This site poses a mixed chemical problem. Its helices set greasy leucines among arginines, and the neighbouring loops combine polar groups with exposed hydrophobic ones, so a binder must cover nonpolar surface without stranding charges. The target is an AAA family ATPase from an uncultured Oscillibacter species, possibly a single domain of it.

Target sequence: MIIWLNGAFGAGKTQTAYALQRRLPGSYVCAPEKAGYFLRANLPSGLRPSDFQDLPLWRALTADMLRFLAERHPGHIIVPMTLVNRAYYDEITGALSREHDVRHLILWASRETLRKRLASRLERRRSRWTAASGPLRRTSRSKSSPLTSWPSAKPPNGLRK

The starting design is a 63-residue helical minibinder: MTEFEKVLELLRKAKTKDELVDIIFDNQQVLKQRSPDSDRSDIYYEFILAVLEEVNPEAYKEL

The two are predicted to dock like this:
């Protein structure tokens, strides 16, 4: 059986997926989000939409991975993935549901609850961050700004040039 | 101006902790896509904290 855990960012999908795996012996957690990050790392920038869910390639890859697991894995397959686009969800699961039992579970939390969780996570992490000196803080002498060292804000950093 | 750069400007102008949290919450997709490994939540939150300390150290101290 395939169990798709849907829900907003911070709703607890990953935590719930591993809790289910502990309660369902032989089950496997498959995270299609990882396939998205793989595709982003291996496509030219002009072929990367802002959301990898918009890539037909990601939707096809996700469907194929889940089909492969459903055909060969004897236990349940737990799929923690935020996918609010119904057409994309139906595209991925349409062929799967003809041959396999697909259950769609939605983890719900209010905007206020999700926002409070984010705030709490940042507060707790800041306490550990100052004590442990995260990898980004420990990079070189003041010239390694997270704003210039990251691929998103500017072309690759010039620190090595 | 990129969507990330627009988020940075919003973070720079924020005056309170609540404003920072709202901006981050409303722009998580943009921020996650700029993190070096958004699949790992510890890396994502450390990235966010590094950004906040750089662009708005006063409000960062209030977290």
């Amino acid at each position: 059986m395939i169990i798709w855990l849907n829900g907003a960012f911070g709703a607890g999908k990953t935590q719930t997926a591993y809790a289910l795996q502990r309660r369902l012996p032989g089950s496997y957690v498959c995270a299609p989000e990882k396939a998205g990050y793989f595709l982003r790392a291996n496509l030219p920038s002009g072929l990367r939409p802002s959301d990898f869910q918009d890539l037909p390639l990601w939707r096809a890859l996700t469907a194929d991975m889940l089909r492969f697991l459903a055909e060969r894995h004897p236990g349940h397959i737990i799929v923690p993935m935020t996918l609010v686009n119904r057409a994309y969800y139906d595209e991925i699961t349409g062929a799967l549901s003809r041959e396999h039992d697909v259950r769609h579970l939605i983890l719900w939390a209010s905007r206020e609850t999700l926002r409070k969780r984010l705030a709490s996570r940042l507060e707790r992490r800041r306490s550990r961050w100052t004590a442990a000196s995260g990898p980004l803080r420990r990079t070189s002498r003041s010239k390694s700004s997270p704003l210039t060292s990251w691929p998103s804000a500017k072309p690759p950093n010039g620190l090595r040039k | 101006m990129t969507e990330f750069e627009k988020v940075l400007e919003l973070l720079r102008k924020a005056k309170t902790k609540d404003e920072l949290v709202d901006i981050i919450f409303d722009n998580q997709q943009v921020l996650k896509q700029r993190s070096p490994d958004s699949d790992r939540s510890d890396i994502y939150y450390e990235f966010i904290l590094a950004v906040l300390e750089e662009v708005n150290p006063e409000a960062y101290k209030e977290l």

All structures and binding effects here are computed predictions, not experimental findings.

## Design 1

If p.Phe25Ala, p.Asp39Tyr, p.Asp42Glu and p.Tyr45Asp enter the binder together, what happens to binding? Predicted binding falls sharply, and no reliable pose remains. Originally, binder Phe25 and Tyr45 cover the target's leucine and arginine patch, Asp39 pairs with target Lys34, and Asp42 grazes target Arg125. Losing two rings is plausibly costly, but no swap is isolated.

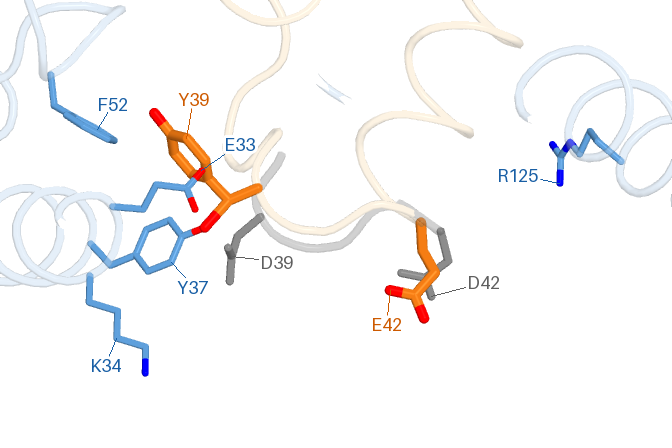
p.Asp39Tyr and p.Asp42Glu near target Glu33, Lys34 and Arg125, with old side chains gray, new ones orange and target residues blue. Throughout, dashed lines are the polar contacts of just the one model drawn; the description keeps to bonds found in a majority of the models.

## Design 2

Would you expect p.Phe4Met to destabilise the complex? Yes, it is likely much destabilised, with no dependable placement. Phe4, in the binder's first helix, rests against target Leu147. Flexible methionine may be a poor substitute for a broad, rigid ring.

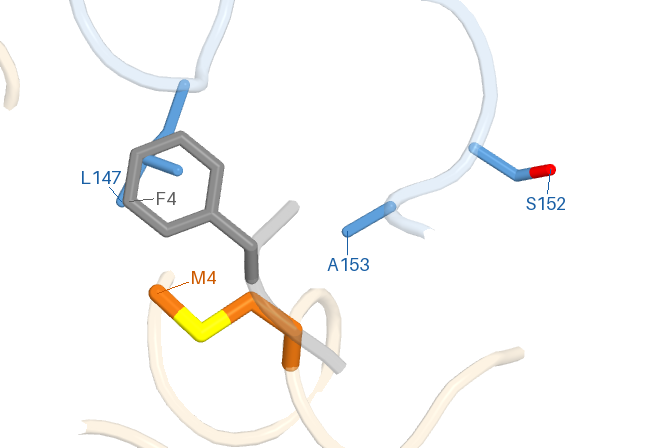
p.Phe4Met beside target Leu147, Ser152 and Ala153.

## Design 3

What's the likely effect of p.Pro36Ser? Likely a large loss in binding, leaving the pose uncertain. Pro36, in the binder's second helix, lies against target Trp150, and small, polar serine may offer too little nonpolar surface.

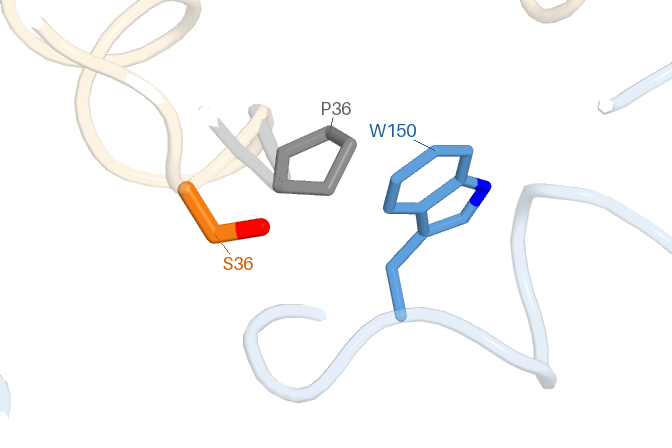
p.Pro36Ser near target Trp150, overlaid on the earlier pose.

## Design 4

How do p.Glu5Gln, p.Asp26Asn, p.Pro36Glu and p.Phe47Leu together affect binding? Very unfavourably in the prediction, which finds no convincing pose. Binder Glu5 has no steady partner, but Asp26 pairs with target Arg111, while Pro36 and Phe47 touch target Trp150. Any of these changes could contribute.

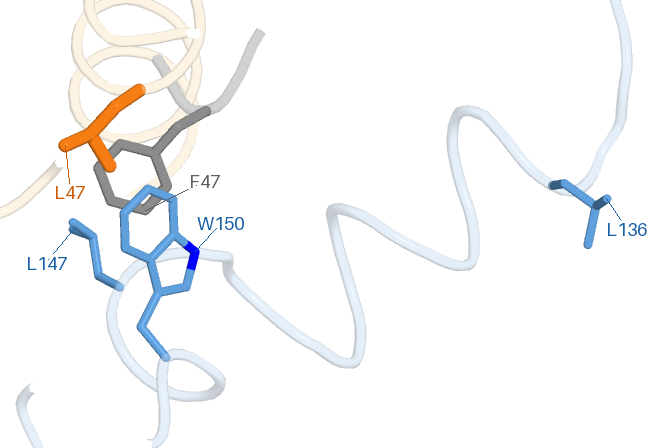
p.Phe47Leu near target Leu136, Leu147 and Trp150.

## Design 5

Does p.Asp39Thr enhance affinity over the best design so far? No, predicted affinity is greatly diminished and the docking becomes unreliable. Binder loop residue Asp39 forms a salt bridge with target Lys34, despite sitting near target Glu33. Threonine removes the charge and may also alter the loop's shape.

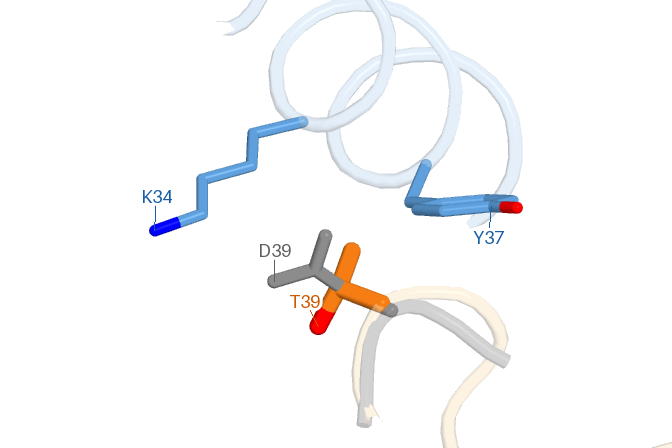
p.Asp39Thr near target Lys34 and Tyr37, overlaid on the earlier pose.

## Design 6

What happens to binding with p.Tyr45Phe? It drops steeply in the model, with no trustworthy pose. Tyr45, in the binder's third helix, lies against target Arg121, Leu122 and Arg125 and hydrogen-bonds to Arg121. The swap removes only the hydroxyl, suggesting that this group matters here.

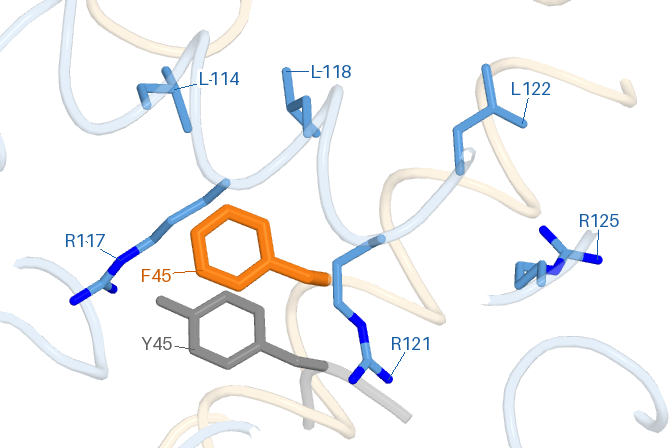
p.Tyr45Phe among target Leu118, Arg121, Leu122 and Arg125.

## Design 7

Should p.Glu54Ala destabilise the complex? Yes, severe destabilisation is predicted, and the binder's position becomes unclear. Glu54, in its third helix, leans on target Leu147. Alanine's shorter reach may matter, though this contact hardly explains so large an effect.

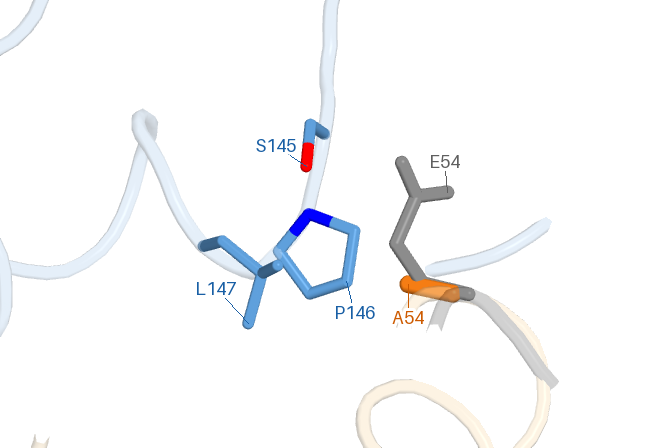
p.Glu54Ala near target Ser145, Pro146 and Leu147, overlaid on the earlier pose.

## Design 8

What is likely to follow from p.Gln28Arg, p.Pro36Leu, p.Asp42Ser and p.Leu49Arg? Likely a heavy loss in binding, with no credible pose. Among the old contacts, binder Gln28 touches target Phe9, and Leu49 nestles among target Leu122, Arg125, Arg126 and Trp129. Another arginine there could be repelled, although the four swaps cannot be separated.

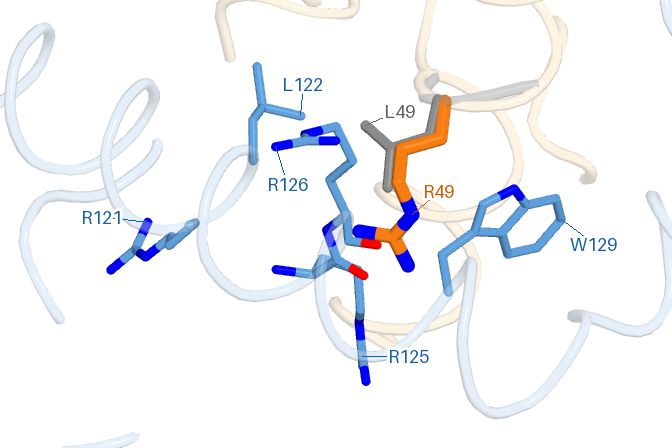
p.Leu49Arg near target Leu122, Arg125, Arg126 and Trp129, overlaid on the earlier pose.

## Design 9

How would you characterise p.Glu5Thr? As neutral: predicted binding is about the same, and the starting design stays. Neither residue at this first-helix position keeps a target contact. The salt bridge from binder Asp39 to target Lys34 disappears, so that pairing alone may not explain the sensitivity of position 39.

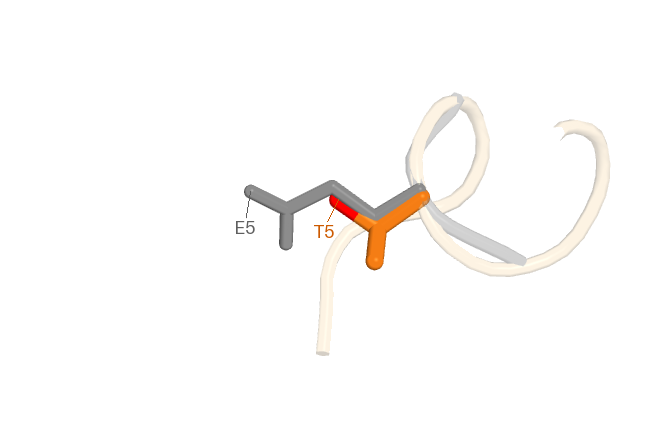
p.Glu5Thr, with the old binder overlaid on the new pose and no target residue close enough to draw.

## Design 10

Does p.Phe47Tyr raise affinity above the starting design's? Yes, predicted affinity is enhanced, and this becomes the best design so far. In the binder's third helix, Phe47 touches target Trp150, whereas Tyr47 lies against target Pro146 and hydrogen-bonds to its backbone. The hydroxyl plausibly adds a polar anchor while the ring still packs.

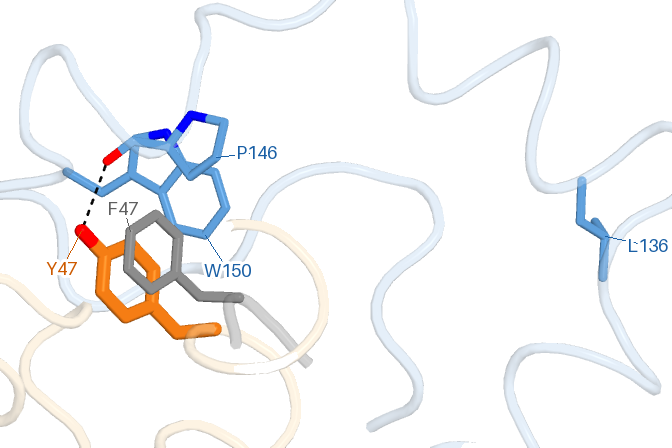
p.Phe47Tyr near target Leu136, Pro146 and Trp150.

## Design 11

With Tyr47 in place, what does p.Gln29Pro do to binding? Predicted binding decreases. Gln29, in the binder's second helix, touches target Phe9 and hydrogen-bonds to target Asp51. Proline keeps only the Phe9 contact and may strain the helix. Contacts gained elsewhere, including with target Tyr37, apparently do not compensate.

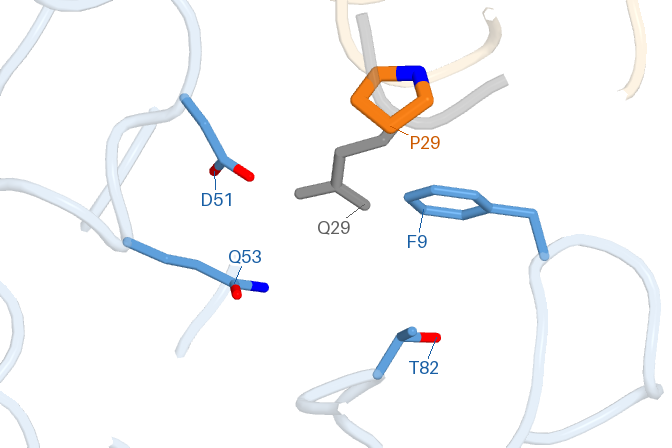
p.Gln29Pro near target Phe9, Asp51 and Gln53.

## Design 12

Would p.Val21Ala, p.Asp39Thr, p.Glu46Gln and p.Glu54Asp destabilise the complex? Yes, it is likely far less stable, and no pose is well supported. Beforehand, binder Val21 touches target Arg115 and Ala119, Asp39 and Glu46 pair with target Lys34 and Arg125 respectively, and Glu54 hydrogen-bonds to target Ser145. Thr39 is already unfavourable alone, so the other swaps are hard to judge.

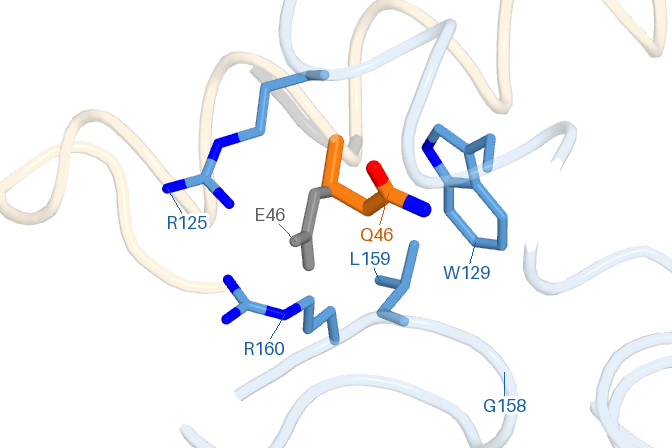
p.Glu46Gln near target Arg125 and Trp129, overlaid on the earlier pose.

## Design 13

What's the likely effect of p.Lys32Arg? Likely a gain in binding, and the swap is carried forward. Both residues, in the binder's second helix, touch target Phe9 and share a backbone-mediated hydrogen bond with target Tyr37. Arginine's flat guanidinium group can suit aromatic neighbours, but the unchanged contacts leave the gain unexplained.

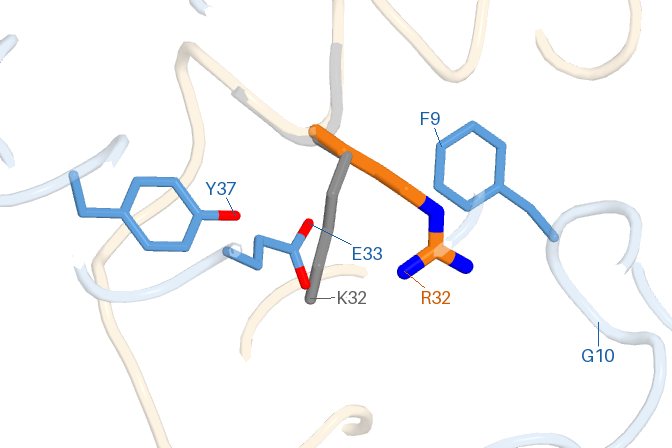
p.Lys32Arg near target Phe9, Glu33 and Tyr37.

## Design 14

How does binding respond to p.Asp18Gly, p.Gln29Gly, p.Gln33Glu and p.Leu49Phe? It suffers badly in the prediction, with no secure pose. Binder Asp18 had paired with target Arg115, and both glutamines had hydrogen-bonded to target Asp51. Glycines may loosen the helix, binder Glu33 may repel that aspartate, and Phe49 may crowd its site, but none is tested alone.

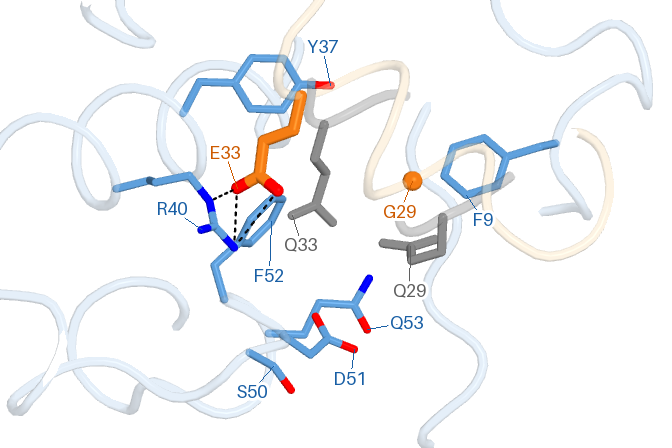
p.Gln33Glu and p.Gln29Gly near target Phe9, Arg40, Asp51 and Phe52.

## Design 15

Does p.Gln33Thr improve affinity over the best design so far? No, predicted affinity is diminished. Gln33, in the binder's second helix, hydrogen-bonds to target Asp51 and the backbone of Phe52. Shorter threonine trades these bonds for one to the target's Ser50 backbone. Binder Gln29 and Arg32 also lose hydrogen bonds, suggesting a disturbed polar network.

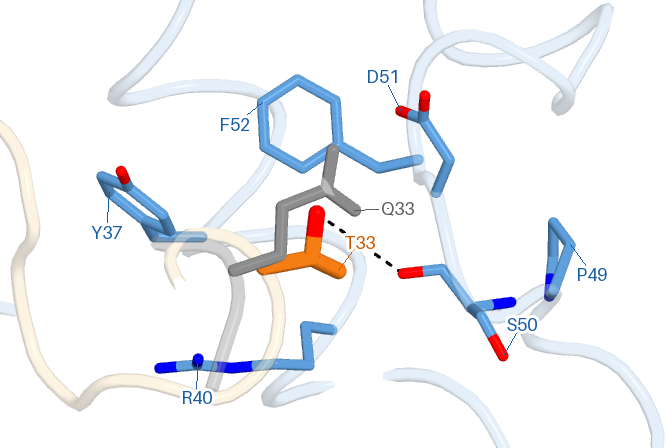
p.Gln33Thr near target Arg40, Ser50, Asp51 and Phe52.

## Design 16

What happens to binding if p.Gln33Val is introduced? Predicted binding decreases. Valine keeps the backbone-mediated bond with target Arg40 and touches target Ser50, but gives up target Asp51 and Phe52. As with threonine, a short, branched side chain seems unable to replace glutamine's reach in this pose.

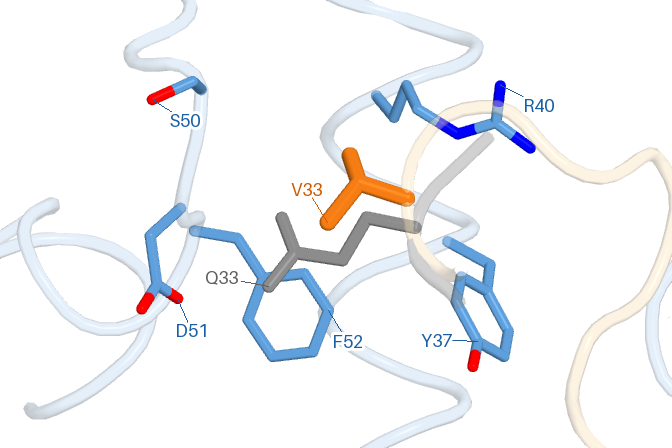
p.Gln33Val near target Arg40, Ser50, Asp51 and Phe52.

## Design 17

Would you expect p.Glu3Asp, p.Gln33Thr, p.Arg34His and p.Pro36Met to destabilise the complex? No, it is likely stabilised, and all four are carried forward. The pose shifts. Where binder Pro36 only brushed target Pro151, Met36 contacts target Glu33, Gly36, Tyr37, Arg40 and Phe52. Binder His34 touches target Ser50, replacing an arginine that sat near the like charge of target Arg40, while Asp3 loosens its contact with Ser50.

Binder Asp37 gains salt bridges with target Arg40 and Arg48, although Tyr47 loses its hydrogen bond. Better packing and charge matching probably help, but the credit belongs to the set, especially as Thr33 is unfavourable alone.

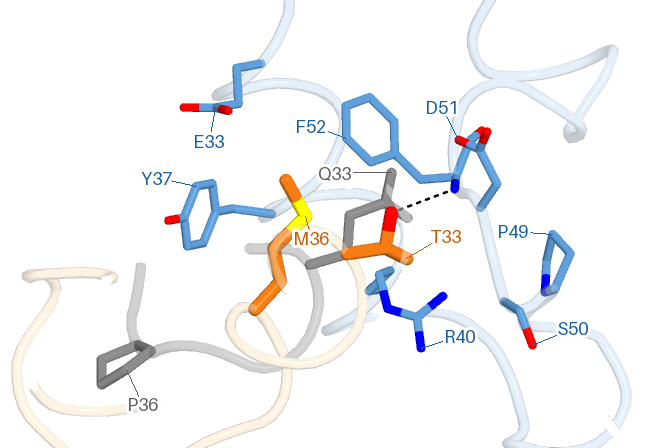
p.Gln33Thr and p.Pro36Met near target Glu33, Tyr37, Arg40 and Phe52.

## Design 18

What is p.Glu46Asp likely to do? A gain in binding is predicted, making this the best design so far. In the shifted pose, Glu46 of the binder's third helix rests against target Trp129. Asp46 instead touches target Arg125 and forms a salt bridge, so the shorter acid may place its charge better.

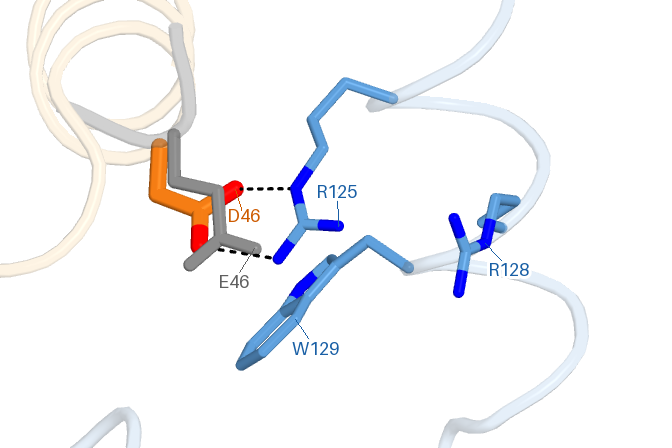
p.Glu46Asp near target Arg125, Arg128 and Trp129.

## Design 19

How would you describe the effect of p.Arg40Asp? Unfavourable: predicted binding suffers, so the swap is dropped. Binder loop residue Arg40 hydrogen-bonds to the backbone of target Ser144, whereas aspartate finds no lasting partner, probably lacking the reach and donor groups. Binder Arg32 and Met36 also lose contact with target Glu33.

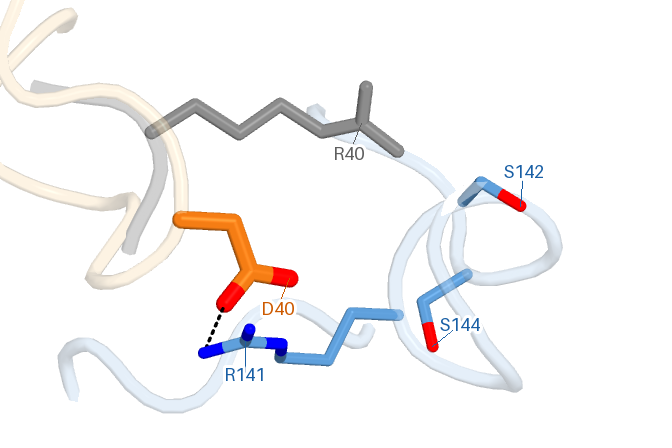
p.Arg40Asp near target Arg141, Ser142 and Ser144.

## What the predictions favour

Design 18 is the best overall, predicted to bind far better than the start, with a confidently modelled interface. It carries p.Glu3Asp, p.Lys32Arg, p.Gln33Thr, p.Arg34His, p.Pro36Met, p.Glu46Asp and p.Phe47Tyr.

Final sequence: MTDFEKVLELLRKAKTKDELVDIIFDNQQVLRTHSMDSDRSDIYYDYILAVLEEVNPEAYKEL

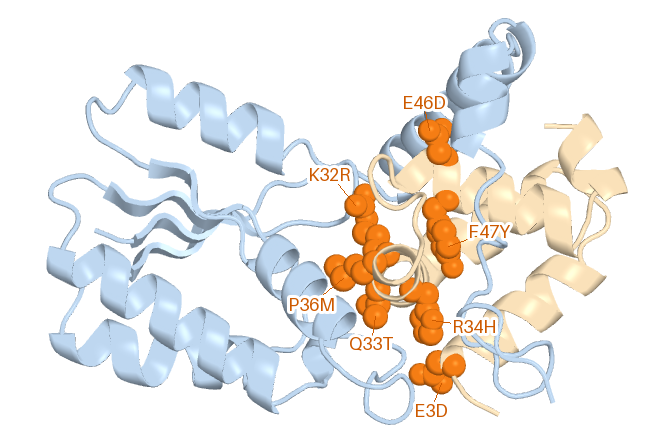
The whole final complex, with the target pale blue, the binder pale orange and side chains that differ from the start as orange spheres.

The predictions favour a hydrophobic centre ringed by acids. Binder Phe25, Tyr45 and Leu49 cover target Leu114, Leu118 and Leu122, while Asp18, Asp22, Asp26, Asp37 and Asp46 meet target arginines. Among these, single swaps support only tyrosine at 45 and aspartate at 46; the rest is inferred from contacts and combined swaps.

Along the target loop from Lys143 to Leu147, they favour phenylalanine at binder position 4, aspartate at 39, arginine at 40, tyrosine at 47 and glutamate at 54. Near target Phe9 and Phe52, they favour binder Gln29 and Arg32, with Thr33, His34 and Met36 adopted alongside Asp3 as a set.

They argue against proline at binder position 29, serine at 36, threonine at 39, an acid at 40, shortening Gln33 on its own, and trimming the side chains that meet target Arg121 and Leu147.